Scientist: Which surface of the target, a bacterial gluconokinase, does this small helical binder cover? Here are the sequences.

Target: MPAAPDPKAPLPVVVMGVSGSGKSTVAAQLAGRIGLPYIDGDDLHPQSNVDKMHAGTPLDDEDRWPWLDRVAATLNERSAGQGGVILACSALKRAYRDRLRTGTGGNVRFAFLDVDMDEIERRLKRRVHHFMPAHLLQSQFDTLERPGPDETDVLTVPAHGPAEDLVADLARRLGR

Starting binder: DDDDDEYFREFVQRAVRLLKRLGFLDDDDDSFDEFYDAMDSGSADDGSEISQLARKGFKLMALI

Predicted complex (target, then binder):
Amino acid sequence: MPAAPDPKAPLPVVVMGVSGSGKSTVAAQLAGRIGLPYIDGDDLHPQSNVDKMHAGTPLDDEDRWPWLDRVAATLNERSAGQGGVILACSALKRAYRDRLRTGTGGNVRFAFLDVDMDEIERRLKRRVHHFMPAHLLQSQFDTLERPGPDETDVLTVPAHGPAEDLVADLARRLGR
Amino acid sequence: DDDDDEYFREFVQRAVRLLKRLGFLDDDDDSFDEFYDAMDSGSADDGSEISQLARKGFKLMALI
């Protein structure tokens, strides 16, 4: 039977956002700054999802539930054993965030890197045009269900400028 | 702009990592610099294997 979380222990943090928002960069730097492990949530996909994507078949929500359950289990395990964790996960739909909330018993915080397409294009500029067609980037924004006002566990970060500034802002807002 | 663009470098690293995880590159493949140079140059699509894999990696990043 797992022990209840220490109410004074830091909550695990999920850094979320669209592809190109910098969530992996920010999550890794934040983890380094505050002395917690970093995990890329995409590494937690079950083999069946890996096989499906290799075959060129898009994942649906039914494919994502076992993956999100693994993410929640990882958040719980690292909170109990490591004093917390910083995990990168796009978490674009409300239902995905709710799955993580349920799986952690609400013992999770989100950091939403709020970036628009213009900022991503400035960061990736002419390189995006050659290798990531605009419709793929647009599909990320079409999928995104921005955190609502009732999602009080989300820190929204206006994601402009260098990663080090975003990381400093997040650390401050997390009490670190 | 600055050649040391941290966000762009991380974006390329993630594409390569995903290609390895999904079995499109061998785990021990060491061609990251070729990916980075091809993508950073701003070259039009030349139909090369590097260009084709780069597009696949970015597409997969949008789908995963």

Colleague: Its first helix lies along the target's glycine-rich loop around Gly20 and reaches an acidic patch at Asp40, Asp42 and Asp43. Its other helices meet the region around target Phe131, and its C-terminal end sits by target Met53. Every structure and outcome here comes from prediction rather than measurement.

Scientist: What is your best estimate for the first trial, mutating binder isoleucine 64 to valine: is binding strengthened, weakened or preserved?

Colleague: Weakened, by this estimate. The terminal Ile64 rests against target Asp42, His45 and Met53, and its backbone hydrogen-bonds to target Arg64. Valine, a carbon shorter, loses His45 and that bond, so it may fill this spot less well. The starting design remains the running best.

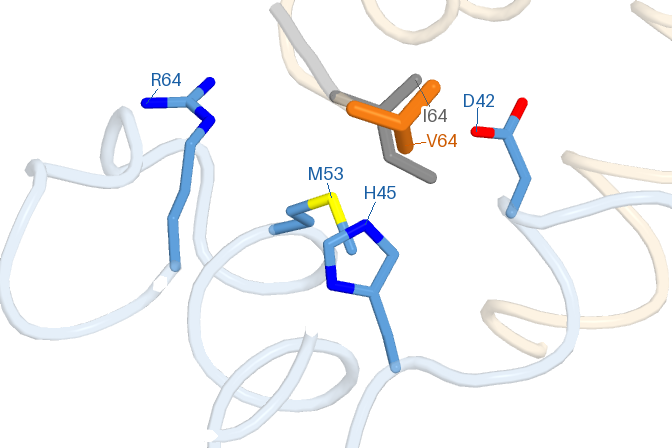
Isoleucine 64 to valine near target Asp42, His45, Met53 and Arg64, with the old side chain gray, the new one orange and target residues blue. Dashes in these pictures mark polar contacts in a single prediction; the text goes by what most predictions agree on, which may be fewer bonds.

Scientist: Estimate whether tyrosine 7 to arginine improves, impairs or maintains binding.

Colleague: It likely impairs it severely. Tyr7, in the first helix, lies against target Gly22, Arg123 and Ala163 and hydrogen-bonds to the backbone of Gly161 and Ala163. With arginine, the binder cannot be placed reliably. Losing the ring and bringing a positive charge near Arg123 could both contribute.

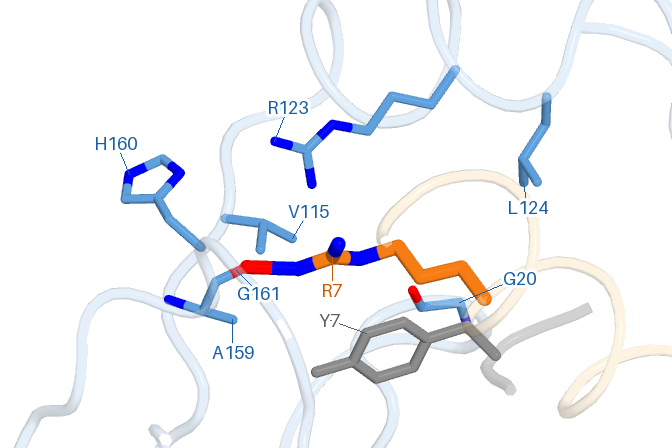
Tyrosine 7 to arginine, with target Gly20, Arg123, Leu124 and Gly161.

Scientist: Could alanine 62 to glutamate give the binder a tighter hold?

Colleague: Yes, a tighter hold is predicted. Ala62, in the third helix, offers a backbone hydrogen bond to target Gln140. Glutamate gives that up but lies against target Pro133 and Leu136. No salt bridge appears, so the benefit may come from its longer carbon chain covering nonpolar surface. This becomes the running best.

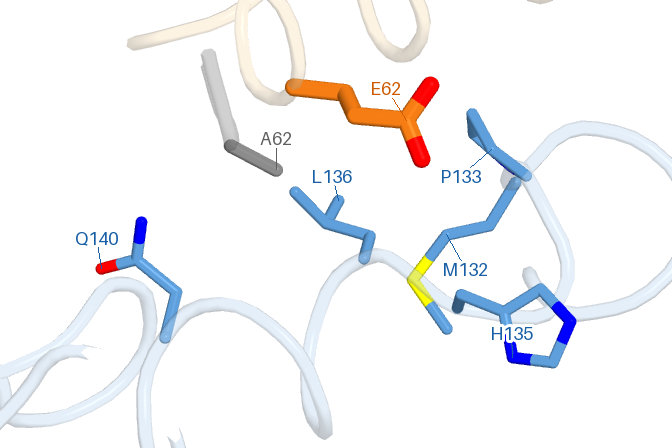
Alanine 62 to glutamate, with target Pro133, His135, Leu136 and Gln140.

Scientist: Does glutamate 10 to aspartate represent an improvement on that?

Colleague: No, predicted binding is neither better nor worse. In the first helix, Glu10 touches target Gly22 and Ser24 and hydrogen-bonds to the Ser24 backbone. The shorter aspartate bonds to the backbone and side chain of Thr25 instead, apparently an even trade. Glu10 stays.

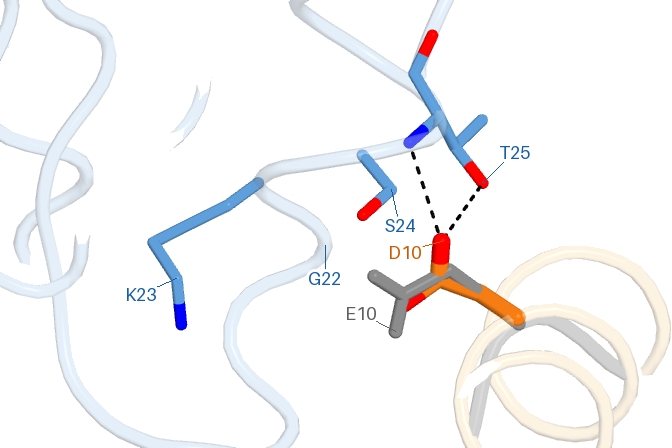
Glutamate 10 to aspartate, with target Gly22, Ser24 and Thr25.

Scientist: Would you expect arginine 14 to tyrosine to strengthen, weaken or preserve binding?

Colleague: To weaken it, by this estimate. Arg14, further along that helix, forms a salt bridge with target Asp42 and a hydrogen bond with Ser19. Tyrosine manages only a hydrogen bond to Asp42. The charge pairing seems worth more than relief from the nearby positive charge of target Lys23.

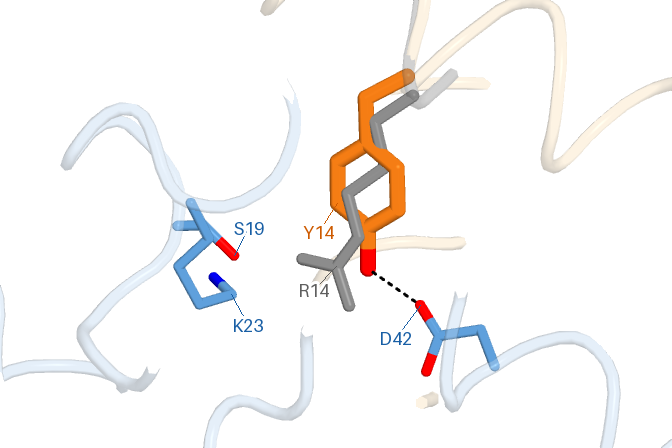
Arginine 14 to tyrosine, with target Ser19, Lys23 and Asp42.

Scientist: Estimate the effect of combining serine 43 to leucine, alanine 54 to tryptophan and leucine 60 to tryptophan.

Colleague: It likely impairs binding greatly. Loop residue 43 loses its faint contact with target His130 and Phe131. In the third helix, Trp54 meets Phe131 as alanine did, and Trp60 adds target His54 to leucine's contact with Met53. Binder Phe11, Leu18 and Arg21 each lose a contact, so the bulk may disturb the fit, though no single mutation can be blamed.

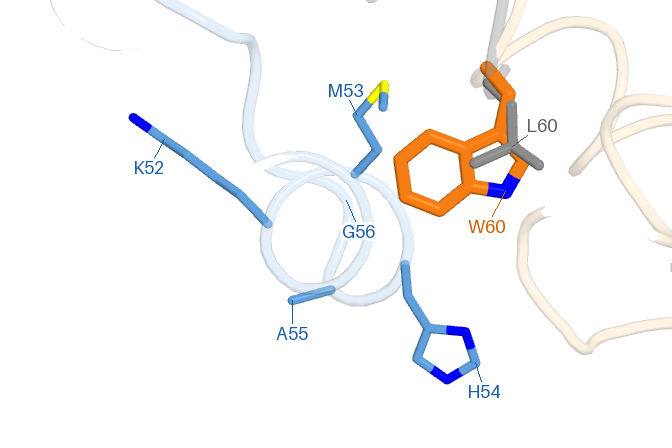
Leucine 60 to tryptophan, with target Lys52, Met53, His54 and Gly56.

Scientist: Could aspartate 3 to tyrosine, glutamate 10 to aspartate and leucine 22 to threonine together tighten the hold?

Colleague: Yes, the modelled hold is tighter. All lie in the first helix. Tyr3 covers target Gly161 as well as Pro162, a surface suited to a flat ring. Asp10 again bonds to target Thr25. Thr22 gives up leucine's contact with target Val50, keeps Met53 and gains a backbone hydrogen bond to His54. Asp10 alone made little difference, but the credit cannot be divided. All three join Glu62 in the running best.

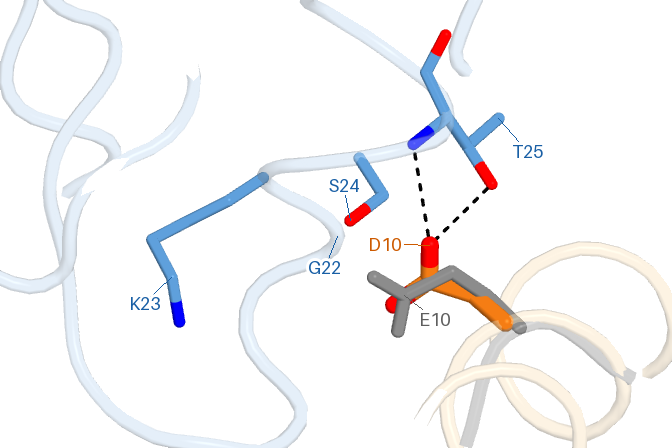
Glutamate 10 to aspartate, with target Gly22, Lys23, Ser24 and Thr25.

Scientist: Is aspartate 28 to threonine an improvement?

Colleague: No, computed binding is about the same. Neither side chain at this loop position makes lasting contact with the target, which probably explains it. The running best is unchanged.

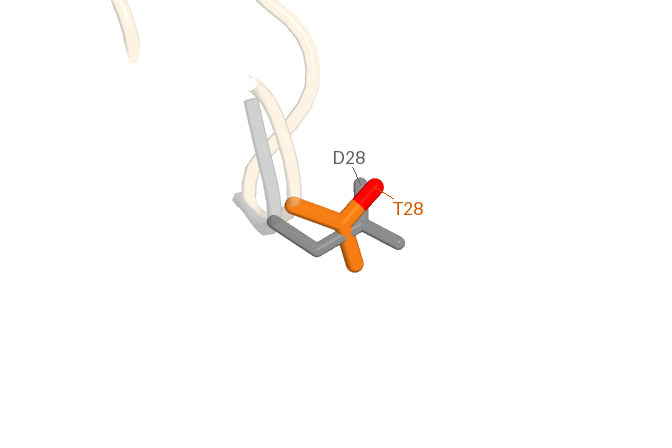
Aspartate 28 to threonine, with no target residue near enough to draw.

Scientist: What is your best estimate for lysine 59 to alanine?

Colleague: It preserves binding, by this estimate. Lysine and alanine both merely graze target Pro133 from the third helix, so the long charged chain seems to add little. Lys59 stays.

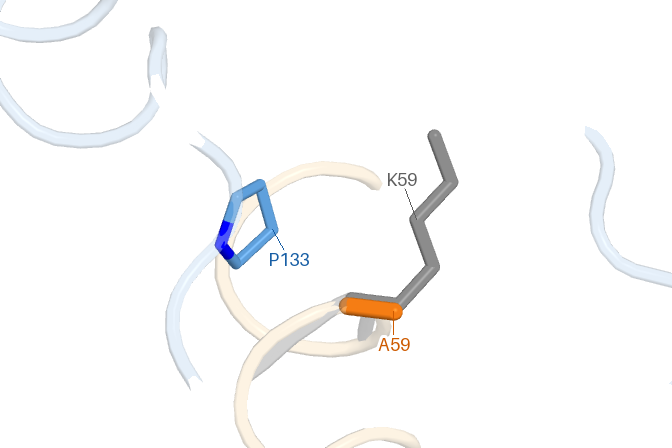
Lysine 59 to alanine, with target Pro133.

Scientist: Estimate whether glutamate 62 to alanine improves, impairs or maintains binding.

Colleague: It likely impairs it, and by a lot. Alanine keeps target Leu136 but no longer reaches Pro133. Farther away, binder Asp4 loses its salt bridge to target Arg122, and Arg14 its bond to Ser19. This lone reversal supports the earlier result and suggests that Glu62 helps seat the whole binder.

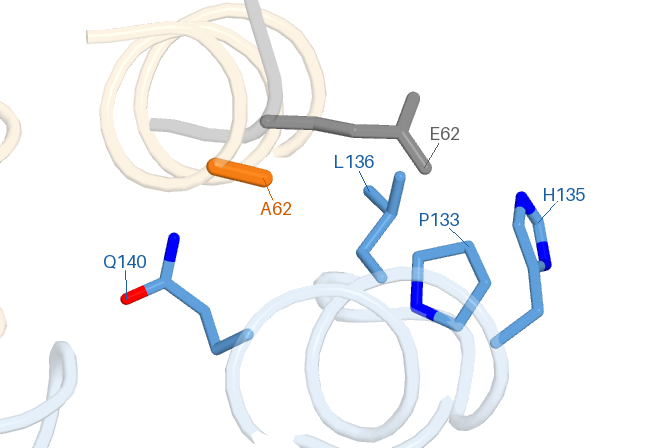
Glutamate 62 to alanine, with target Pro133, His135, Leu136 and Gln140.

Scientist: Could isoleucine 64 to valine tighten the hold of the present running best?

Colleague: No, the predicted hold stays similar. This time valine keeps target His45, Met53 and the backbone bond to Arg64, losing only Asp42. The cost of shortening this side chain seems to depend on the rest of the design. Ile64 stays.

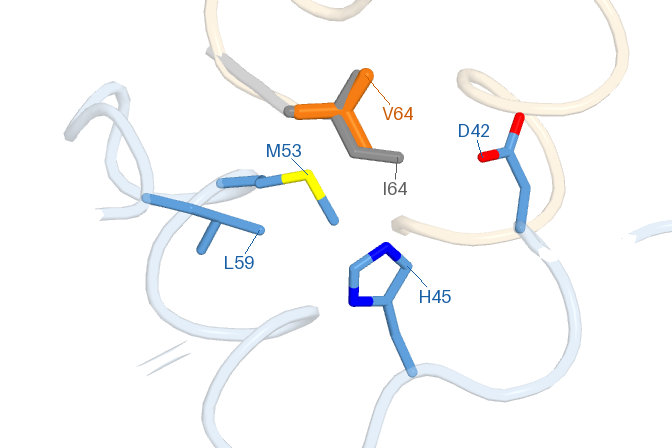
Isoleucine 64 to valine, with target Asp42, His45, Met53 and Leu59.

Scientist: Do tyrosine 36 to aspartate, alanine 38 to phenylalanine and leucine 63 to methionine add up to an improvement?

Colleague: No, a predicted regression. In the second helix, position 36 stays clear of the target, while Phe38 leans on target Phe131, which alanine only brushed. Met63, ending the third helix, keeps leucine's contacts with target Met53, Gly56, Thr57 and Pro58. Binder Met61 loses target Leu136, but the contacts hardly explain the decline.

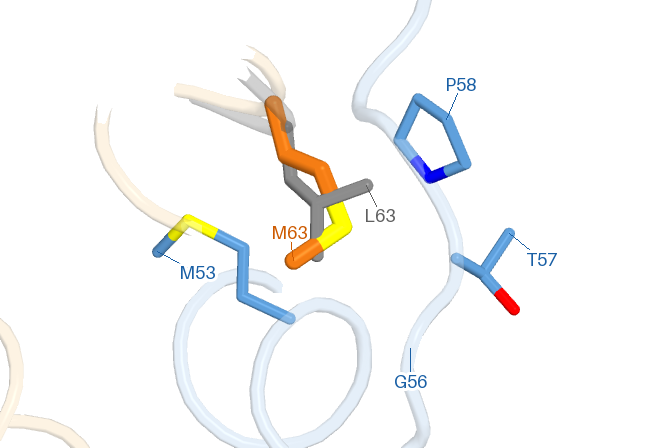
Leucine 63 to methionine, with target Met53, Gly56, Thr57 and Pro58.

Scientist: Would arginine 21 to isoleucine, threonine 22 to alanine and phenylalanine 24 to tyrosine strengthen, weaken or preserve binding?

Colleague: Preserve it, by this estimate. Near the end of the first helix, Ile21 trades arginine's hydrogen bonds to the backbone of target Asp43 and His45 for contact with Asp42. Ala22 keeps threonine's contacts. In the following loop, Tyr24 still touches target His54 and adds a hydrogen bond to its backbone. Gains and losses may cancel, and none of these is carried forward.

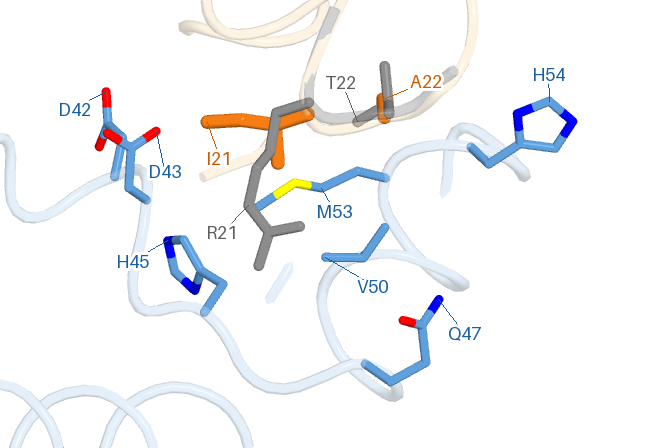
Arginine 21 to isoleucine and threonine 22 to alanine, with target Asp42, Asp43, His45, Met53 and His54.

Scientist: Estimate what alanine 44 to glycine does to binding.

Colleague: It likely maintains it. This loop alanine only skims target His130, and glycine skims His130 and Phe131, so the methyl group seems dispensable. The running best keeps Ala44.

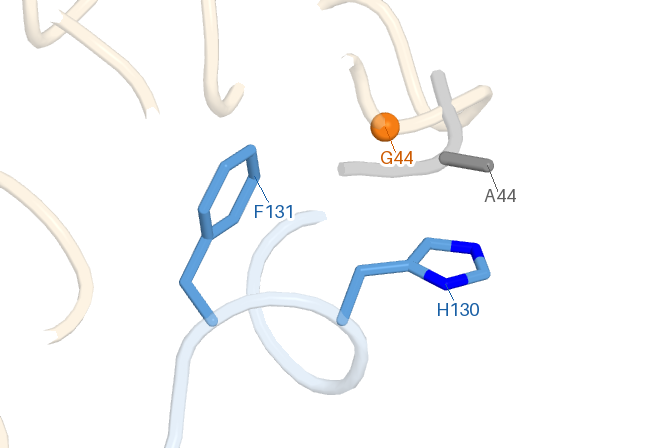
Alanine 44 to glycine, with target His130 and Phe131.

Scientist: Could aspartate 1 to asparagine, alanine 54 to glutamate and leucine 63 to lysine give a tighter hold?

Colleague: No, a looser hold is predicted. The N-terminal residue loses a faint contact with target Arg122. Glu54 leaves target Phe131 and only grazes His130, while Lys63 keeps Gly56 and Pro58 but loses Met53 and Thr57. Binder Met39 also leaves target Val128 and Phe131. Charges probably suit these nonpolar patches poorly, though their separate effects are unknown.

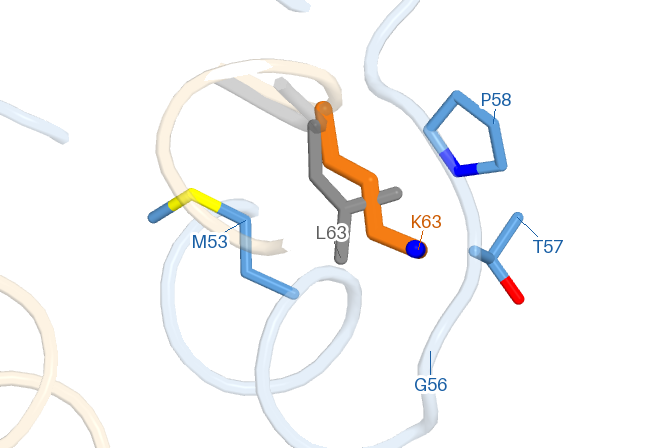
Leucine 63 to lysine, with target Met53, Gly56, Thr57 and Pro58.

Scientist: Is the variant with glutamate 6 to glutamine, aspartate 40 to glutamate and lysine 59 to arginine an improvement?

Colleague: No, it is predicted to be neither better nor worse. In the first helix, Gln6 gives up target Thr25 and Gln29, keeps its bond to the Ala163 backbone and adds one to Glu164. In the second, Glu40 loses aspartate's salt bridge to target Arg127. Arg59, like lysine, hardly reaches the target. These polar contacts appear adjustable, and the running best stands.

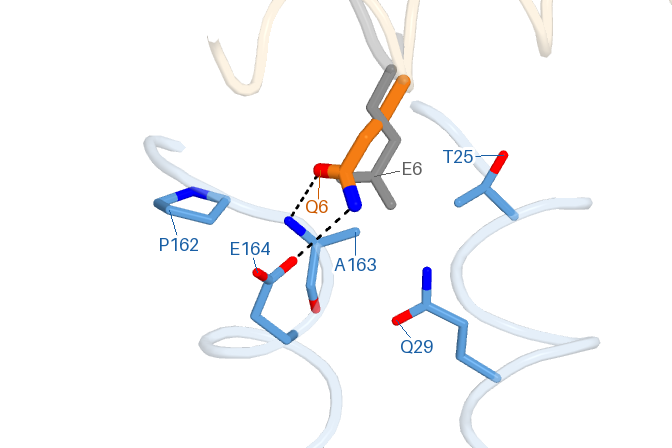
Glutamate 6 to glutamine, with target Thr25, Gln29, Ala163 and Glu164.

Scientist: What is your best estimate for tyrosine 3 to glutamate, leucine 63 to asparagine and isoleucine 64 to valine?

Colleague: They weaken binding, by this estimate. Glu3 still touches target Gly161 and Pro162. Asn63 keeps target Met53 but leaves Gly56, Thr57 and Pro58. Val64 loses His45 and Met53, and its backbone bonds to target Ser90 in place of Arg64. Valine alone was tolerated in this design, which points to the other mutations or the combination.

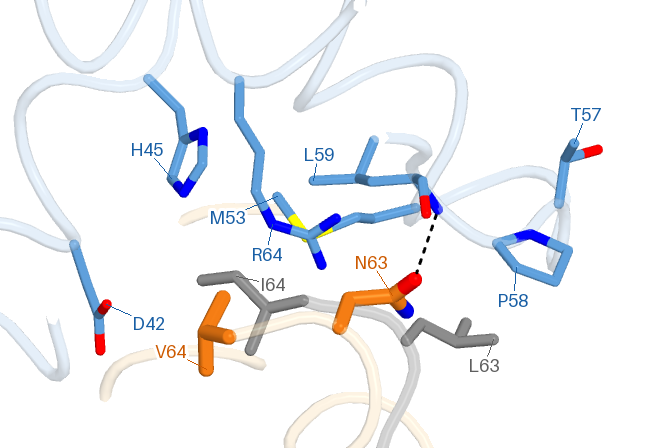
Leucine 63 to asparagine and isoleucine 64 to valine, with target Asp42, His45, Met53, Pro58 and Arg64.

Scientist: Estimate whether phenylalanine 24 to leucine improves, impairs or maintains binding.

Colleague: It likely maintains it. Leucine rests against target His54 as phenylalanine does, although binder Thr22 slips off Met53. An aromatic ring seems optional in this loop, and Phe24 stays.

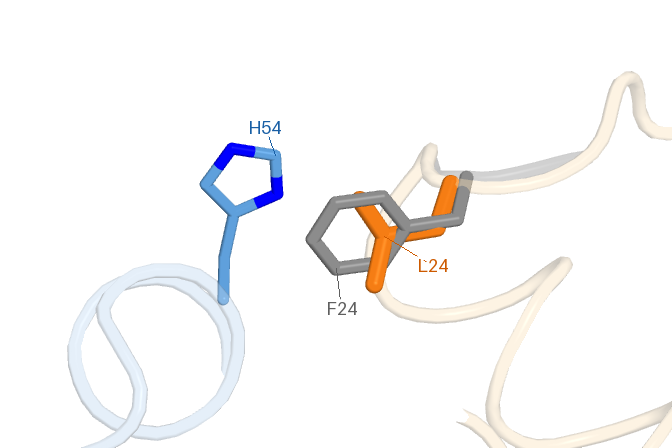
Phenylalanine 24 to leucine, with target His54.

Scientist: Could aspartate 10 to isoleucine, phenylalanine 58 to asparagine and isoleucine 64 to glutamine tighten the hold?

Colleague: No, the predicted hold is much looser. Ile10 touches target Thr25, but its side chain cannot hydrogen-bond. In the third helix, Phe58 nestles against target Val128, Phe131 and Met132, and asparagine loses them all. Gln64 gains a hydrogen bond to target Asp42 but loses His45. Both polar anchoring and nonpolar packing suffer, and either could account for the drop.

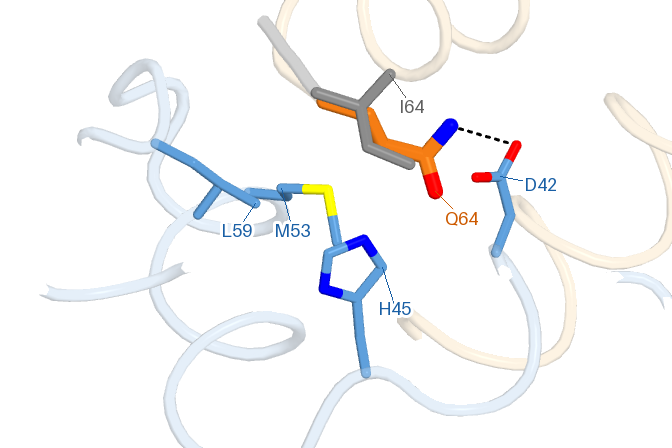
Isoleucine 64 to glutamine, with target Asp42, His45, Met53 and Leu59.

Scientist: Which design comes out best overall?

Colleague: The one carrying aspartate 3 to tyrosine, glutamate 10 to aspartate, leucine 22 to threonine and alanine 62 to glutamate. It is predicted to bind far better than the starting design, with a confidently modelled interface.

Final binder: DDYDDEYFRDFVQRAVRLLKRTGFLDDDDDSFDEFYDAMDSGSADDGSEISQLARKGFKLMELI

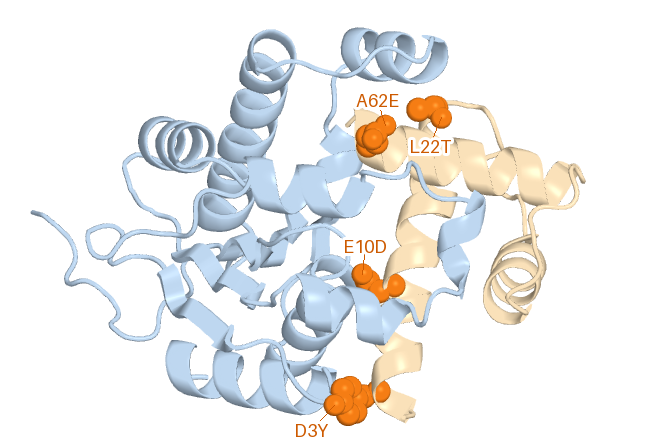
The whole final complex, with the target pale blue, the binder pale orange and side chains that differ from the start as orange spheres.

Scientist: So what does this target want from a binder?

Colleague: The predictions most clearly favor binder Tyr7, whose ring and hydroxyl suit the site by target Arg123 and Gly161; Arg14, pairing with target Asp42; and Glu62, long enough to reach target Pro133 and Leu136. Either acidic residue serves at binder position 10, beside target Ser24 and Thr25.

Less directly, they favor nonpolar side chains around those anchors: binder Phe8 and Phe11 against target Leu124, Ala54 and Phe58 against target Phe131, and Leu63 and Ile64 against target Met53, with valine at 64 tolerated only in some designs. Binder positions 24, 28, 44 and 59 accept the substitutions tried. The predictions argue against arginine at 7, tyrosine at 14 and alanine at 62 and, on the evidence of combined mutations only, against crowding the third helix with tryptophans or making its nonpolar contacts polar.